Designing a nanobody against a phosphate-dependent exonuclease

The target is a phosphate-dependent exonuclease from Pseudomonadota. Its site spans arginine-rich helical surface, strands with both polar and hydrophobic side chains, and neighbouring loops.

Target sequence: MRQSGRKSNQLRPISLELSPLIHAEGSCLIKIGNTHVMCSATCETTVPPFLRGQNRGWITAEYGMIPGSTSNRIKREVALGKQGGRTQEIQRLIGRVMRCVINLQKLGERQIIIDCDVINADGGTRTSAITGSYIALHLAIRLLMKKRILKVNTLISQIAAISCGIYR

Starting nanobody: QVQLQESGGGLVQAGGSLRLSCAASGSNSSENVMGWYRQAPGKQRELLASIEDDGNALYADSVKDRFTISRDNAKNTVYLQINSLKPEDTAVYYCNSNQYLYRAGWDEYWGQGTQVTVSS

Co-folded model of the target and the binder:
Amino acid sequence: MRQSGRKSNQLRPISLELSPLIHAEGSCLIKIGNTHVMCSATCETTVPPFLRGQNRGWITAEYGMIPGSTSNRIKREVALGKQGGRTQEIQRLIGRVMRCVINLQKLGERQIIIDCDVINADGGTRTSAITGSYIALHLAIRLLMKKRILKVNTLISQIAAISCGIYR
Amino acid sequence: QVQLQESGGGLVQAGGSLRLSCAASGSNSSENVMGWYRQAPGKQRELLASIEDDGNALYADSVKDRFTISRDNAKNTVYLQINSLKPEDTAVYYCNSNQYLYRAGWDEYWGQGTQVTVSS
């Protein structure tokens, strides 16, 4: 983990509320300053069509902002008929980063759906969503192991996700 | 809606090569995993290779040494280089696009197929 790169700019308090959602296998409300993002990881036994019969899992992410999360109310993208380009980019990035930190073959024929909902947007929403998603994924994997649905820890490395993907 | 245009098939001698192309259009998706399948007469359609937006590829064991999948995201096009062709490779080759639609999940789209015929 690249901790030293953030010492000189530690102006925003960080807090985590773990498992705020009772139904998702993992969840986390991450707060970095005034930016609040609800992240969840839900395990499903259906896989995307391209993985049917391949004995390999997947992680899909959705990312959105509630209408009151910004200084000017934003419309829900469902009502607009399509997702905006920035929102699509962010959720694609979250999906890729989460797939990089997990062994999809050891996950088996399962899909984990990551949902990120920005509650308050005050900068750093992308970073907060990625960090909260990893925590939610971690919690979900631990629950699946506790229930003996997964036999081994499928997480590869949290350091790779944090150090390589966020800003540059 | 989503349209897939395949090209590059044809007749080729055993030992030869072809490059198949498939362009996707009409998508508003956050992710598009594209792939190539084939179906020989009297056989089930089989996956040959798939490729994610970032270039990560998966190959069927039967073809991993001879076939190469690649993509050009700027053109929204996927390619299949098929080398060292054998008469057993004769089939209709299908392009496939798996697109994730926000709040709707994964949708699957197919091209019409392109015939590859390998003569001995």

Residues are numbered sequentially along each chain, without an antibody numbering scheme. All structures and binding effects here come from computation, and none has been measured. Each trial mutates the parent, the best design so far.

The first trial combines Ser30Leu in CDR1, Leu58Val in CDR2 and Tyr102Phe in CDR3. Ser30 hydrogen-bonds to target Gln91 and Arg92, Leu58 grazes Gln54, and Tyr102 rests on Glu62 and Gln83. The result is a predicted loss. Phe102 keeps its neighbours and Val58 brushes Arg56, but Leu30 finds no stable partner, so the lost hydrogen bonds may be responsible.

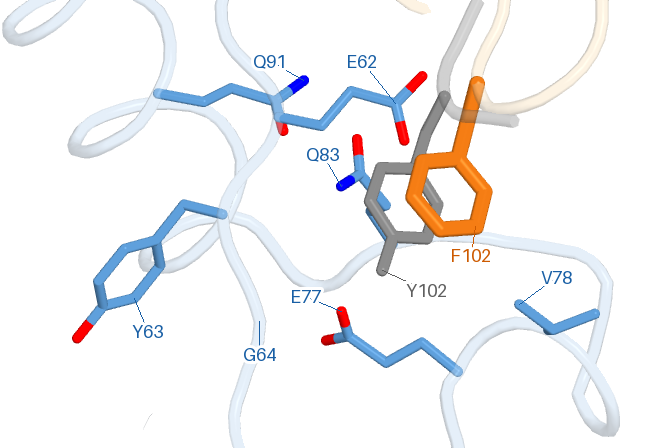
Tyr102Phe near target Glu62, Val78 and Gln83, with the old side chain gray, the new one orange and the target blue. These views use one predicted model apiece and draw its polar contacts as dashes; the text counts only contacts that most of the models share.

Next come Leu58Phe, Tyr100Leu and Glu108Asn. In CDR3, Tyr100 lies against target Thr60 and hydrogen-bonds to Glu62, while Glu108 forms a salt bridge with Arg52. The variant is predicted to bind more weakly. Phe58 reaches target Arg56, but Leu100 cannot hydrogen-bond through its side chain and Asn108 has no charge, probably costing polar anchors.

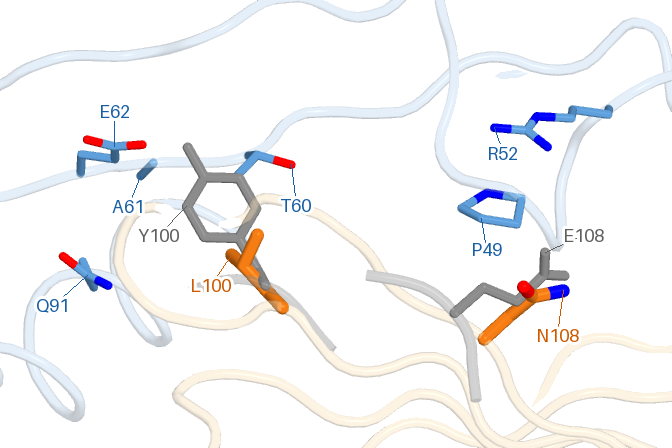
Tyr100Leu and Glu108Asn with target Pro49, Arg52, Thr60 and Glu62.

Tyr100Gly and Glu108Asp remove the ring beside target Glu62 and shorten the acid facing Arg52. A large loss is predicted. No reliable binding mode emerges, leaving no contacts to interpret.

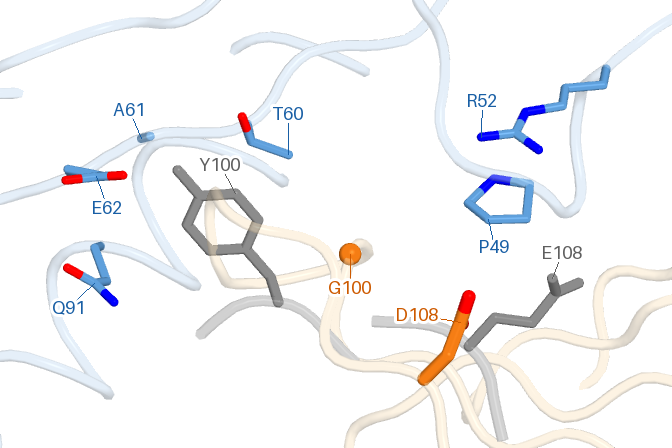
Tyr100Gly and Glu108Asp with target Pro49, Arg52, Thr60 and Glu62.

Ala104Gly and Gly105Leu alter CDR3 residues that have no lasting contact with the target. The pair is expected to enhance affinity and joins the parent. Gly104 skims target Thr60, Glu62, Gln111 and Ile113, Leu105 stays out of contact, and binder Tyr102 and Arg103 lose some packing. These contacts do not explain the gain, though moving the flexible glycine may help the loop settle.

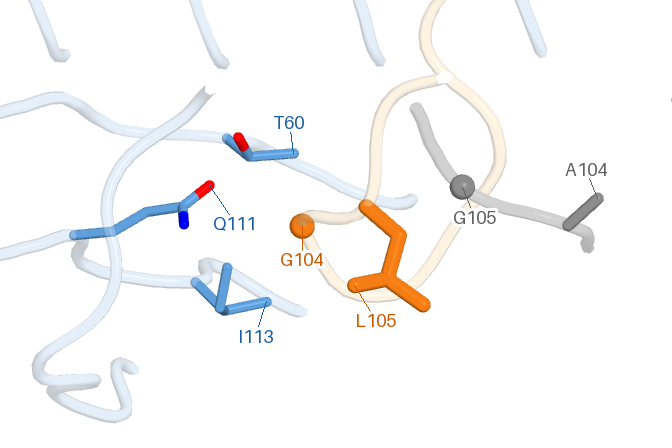
Ala104Gly and Gly105Leu near target Thr60, Gln111 and Ile113, with the old binder laid onto the new pose.

The following trial makes Val33Tyr, Tyr100Lys and Glu108Pro, where the old residues meet target Phe50, Glu62 and Pro49, respectively. This is predicted to be severely damaging. The nanobody cannot be placed with confidence, so the cause is unresolved.

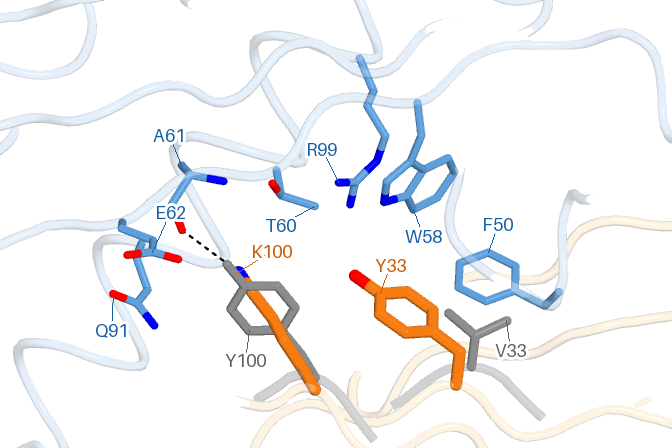
Tyr100Lys and Val33Tyr with target Phe50, Thr60 and Glu62.

Glu31Gly removes a CDR1 acid paired with target Arg99, while Tyr100Glu replaces the ring bonded to Glu62. Binding is predicted to be much weaker. The nanobody shifts, both new residues make only faint contact, and binder Trp106 leaves target Trp58. The missing salt bridge and repulsion from Glu62 are plausible causes.

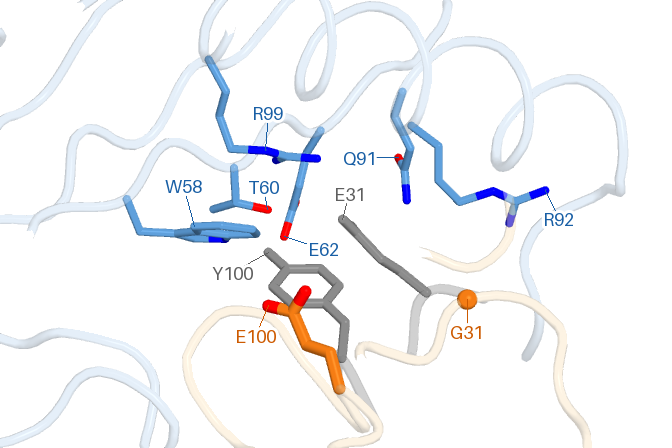
Tyr100Glu and Glu31Gly with target Thr60, Glu62, Arg92 and Arg99.

Glu31Asp and Tyr100Thr shorten the same partners of target Arg99 and Glu62, alongside Tyr102Arg at a position now just grazing Glu62. The set is expected to reduce affinity sharply. Without a dependable structure, one can only suspect that the shorter side chains fall short of their partners.

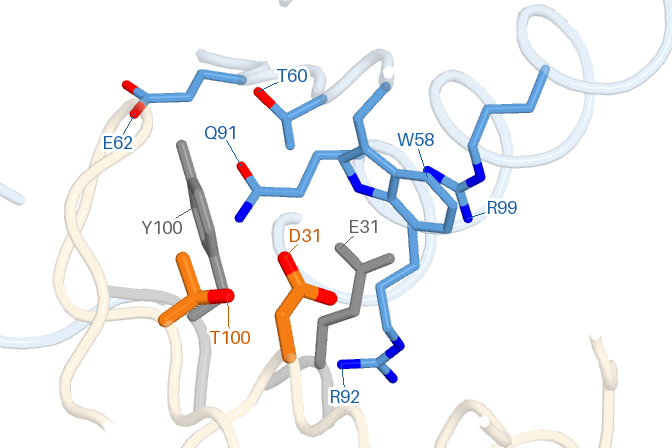
Glu31Asp and Tyr100Thr with target Thr60, Glu62, Arg92 and Arg99.

Another trial joins Glu31Asp, facing target Arg99, with Asp54Ile, where the CDR2 acid rests on Arg96, and Gly104Ala, close to the strands. A predicted loss follows. Ile54 still meets Arg96 and Ala104 makes light contact, but Asp31 forms no salt bridge, suggesting that length matters as well as charge.

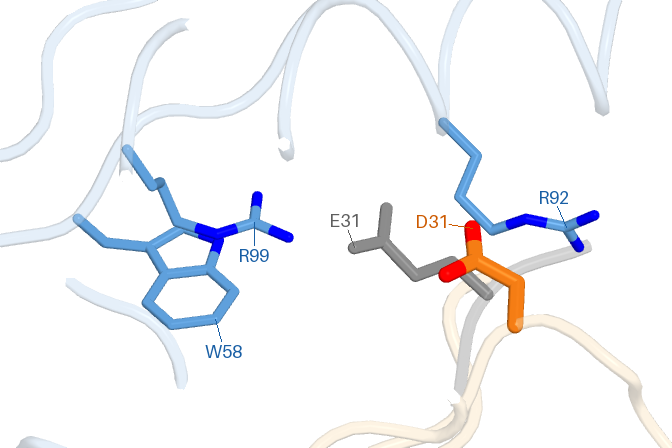
Glu31Asp with target Trp58, Arg92 and Arg99.

Glu31Tyr, Tyr100Asn and Gly104Gln change the residues beside target Arg99, Glu62 and Gln111. Together they are predicted to be damaging. Gln104 hydrogen-bonds to Gln111, but the nanobody moves, Asn100 disengages and Tyr31 cannot replace the salt bridge. The new bond apparently fails to compensate.

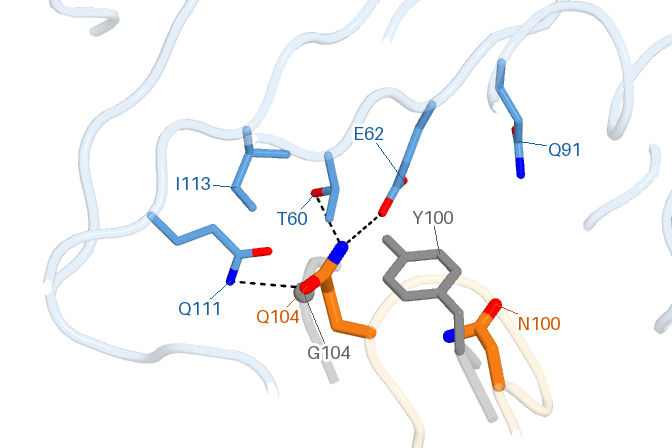
Gly104Gln and Tyr100Asn with target Thr60, Glu62, Gln111 and Ile113.

Glu52Trp replaces a CDR2 acid that lies on target Trp58 and pairs with Arg99, and Gly104Asn enlarges the residue skimming the strands. The predicted loss is large. Trp52 retains the Trp58 contact without the salt bridge, while Asn104 hydrogen-bonds to target Glu44 and Gln111. Crowding at either position is possible, but the contacts do not account for so steep a drop.

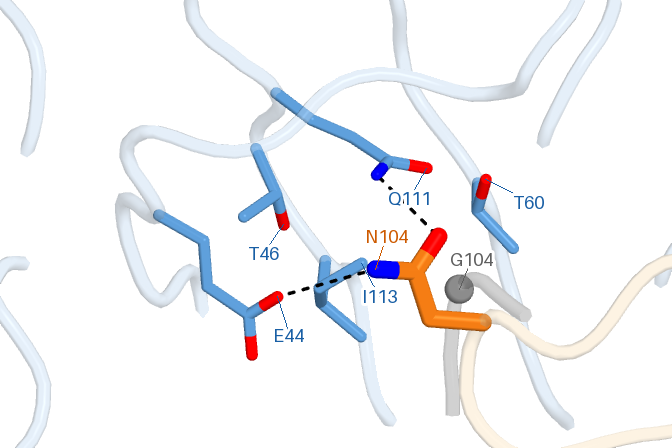
Gly104Asn with target Glu44, Gln111 and Ile113.

Glu52Asp and Gly104Phe revisit these positions by target Trp58 and the strands. This variant is predicted to bind more weakly. Phe104 covers Thr60, Glu62 and Ile113, yet Asp52 loses contact and binder Trp106 leaves Trp58. Uncovering that target ring may outweigh the added packing.

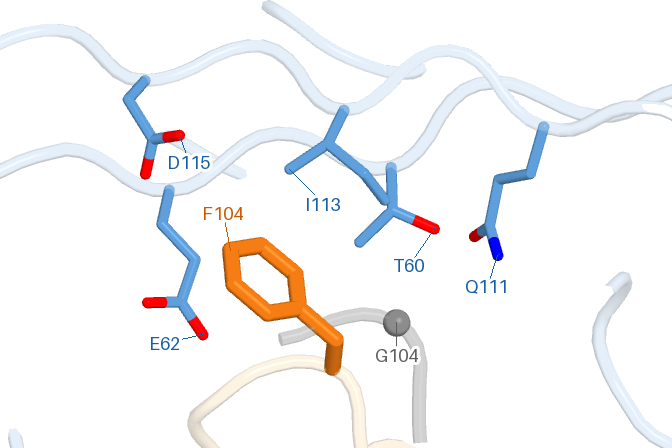
Gly104Phe with target Thr60, Glu62 and Ile113.

Tyr100Arg and Tyr102His replace the tyrosines that bond to and brush target Glu62, respectively. They are expected to reduce affinity. Arg100 gains a salt bridge to Glu62 and a hydrogen bond to the Ala61 backbone, while His102 remains peripheral. The contacts leave the loss unexplained, although a rigid ring may suit this surface better than a flexible chain.

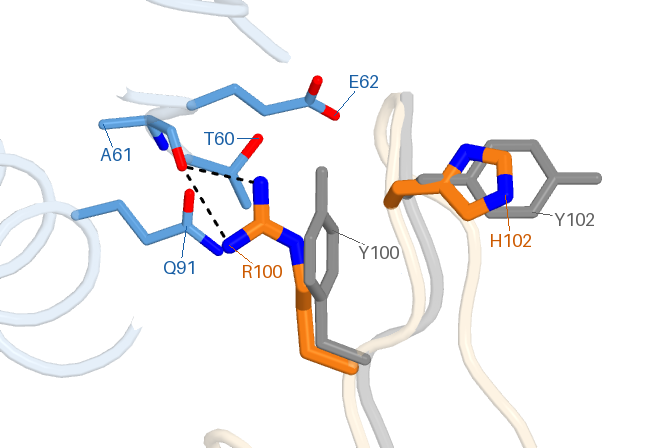
Tyr100Arg and Tyr102His with target Thr60, Ala61 and Glu62.

Ser29Val changes a CDR1 residue grazing target Arg92, and Leu58Met one now resting on Arg56. The outcome is a predicted loss. Met58 keeps its contact, but Val29 has none. Binder Ser30 loses its bond to Arg92, and Asp53 replaces Glu31 as a partner of Arg99, suggesting that CDR1 has loosened.

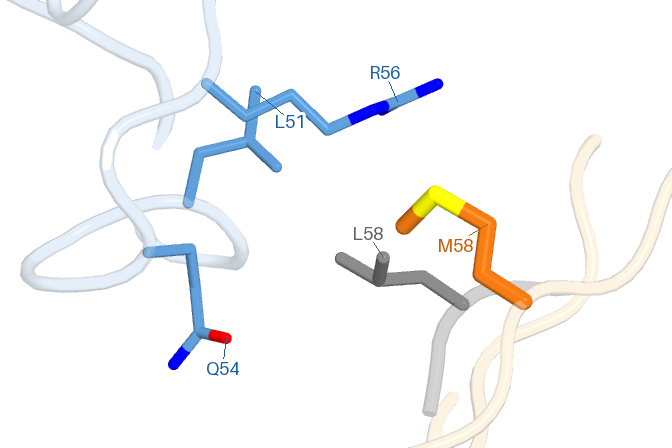
Leu58Met with target Leu51, Gln54 and Arg56.

Ser29Asp and Asp53Glu alter residues at the fringe of target Arg92, while Tyr102Arg alters one at the fringe of Glu62. The combination is predicted to be advantageous, and all of it carries forward. Asp29 takes over from Ser30 in making a backbone hydrogen bond to Arg92, and Glu53 forms a salt bridge with that arginine. Arg102 stays marginal, so better placed negative charge seems the likeliest reason.

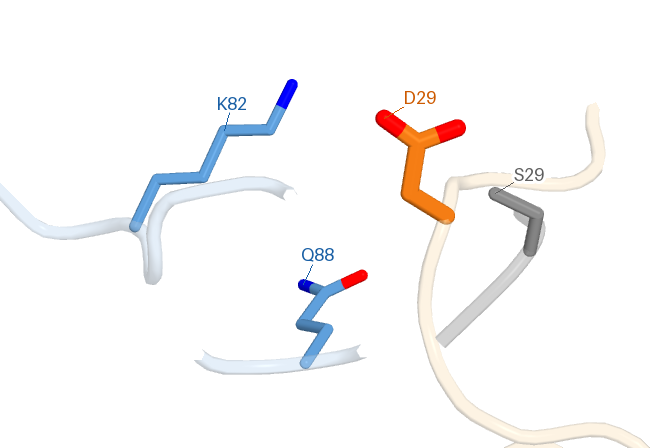
Ser29Asp with target Lys82 and Gln88.

Glu52Tyr, Arg102His and Arg103Gly come next. Glu52 meets target Trp58 and Arg99, Arg102 brushes Glu62, and Arg103 binds Glu62 through its backbone. The design is predicted to bind more tightly and becomes the parent. Tyr52 gives up the salt bridge but lies against both Phe50 and Trp58, a fit that the bulkier tryptophan did not achieve. His102 stays peripheral, Gly103 keeps the backbone bond, and Ser30 regains Arg92. Aromatic packing may help, as may shedding positive charge near an arginine-rich site.

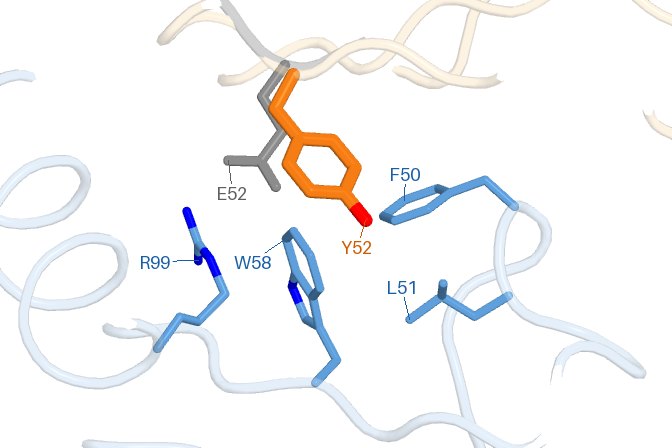
Glu52Tyr with target Phe50, Trp58 and Arg99.

Gly104Asn and Glu108Ile replace the glycine over the target's strands and the acid against Pro49. The pair is expected to reduce affinity. Asn104 again bonds to Glu44 and Gln111, and Ile108 keeps Pro49, but binder Ser30 loses its bond to Arg92. A side chain at 104 may subtly displace the nanobody.

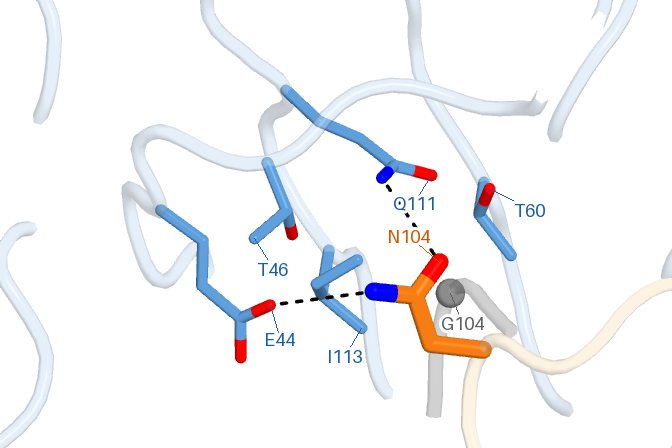
Gly104Asn with target Glu44, Thr60, Gln111 and Ile113.

The best design therefore carries Ser29Asp, Glu52Tyr, Asp53Glu, Tyr102His, Arg103Gly, Ala104Gly and Gly105Leu. Its interface is modelled with confidence, and it is predicted to bind much more tightly than the starting nanobody.

Final nanobody: QVQLQESGGGLVQAGGSLRLSCAASGSNDSENVMGWYRQAPGKQRELLASIYEDGNALYADSVKDRFTISRDNAKNTVYLQINSLKPEDTAVYYCNSNQYLHGGLWDEYWGQGTQVTVSS

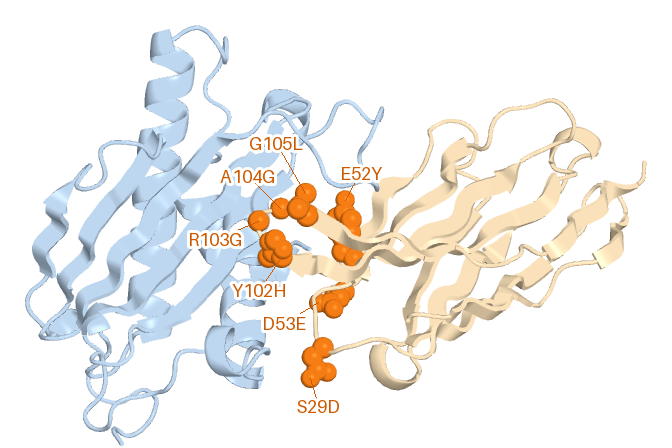
The final complex, with the target pale blue, the binder pale orange and side chains that differ from the start as orange spheres.

Since mutations always came in groups, preferences at single positions are inferences. Against the target's helical arginines, the predictions favor acids with enough reach: Glu31 for Arg99 and Glu53 for Arg92, supported by Asp54 beside Arg96 and backbone hydrogen bonds from Asp29 and Ser30. Against target Pro49, Phe50 and Trp58, they favor hydrophobic packing, supplied by binder Val33, Tyr52 and Trp106. On the strands, they favor Tyr100 and the backbone of residue 103 bonding to target Glu62, with glycine at 104. They argue against replacing Tyr100, shortening or neutralizing Glu31, putting hydrophobic residues at 29 or 30, and enlarging Gly104, even when the substitution offers new hydrogen bonds.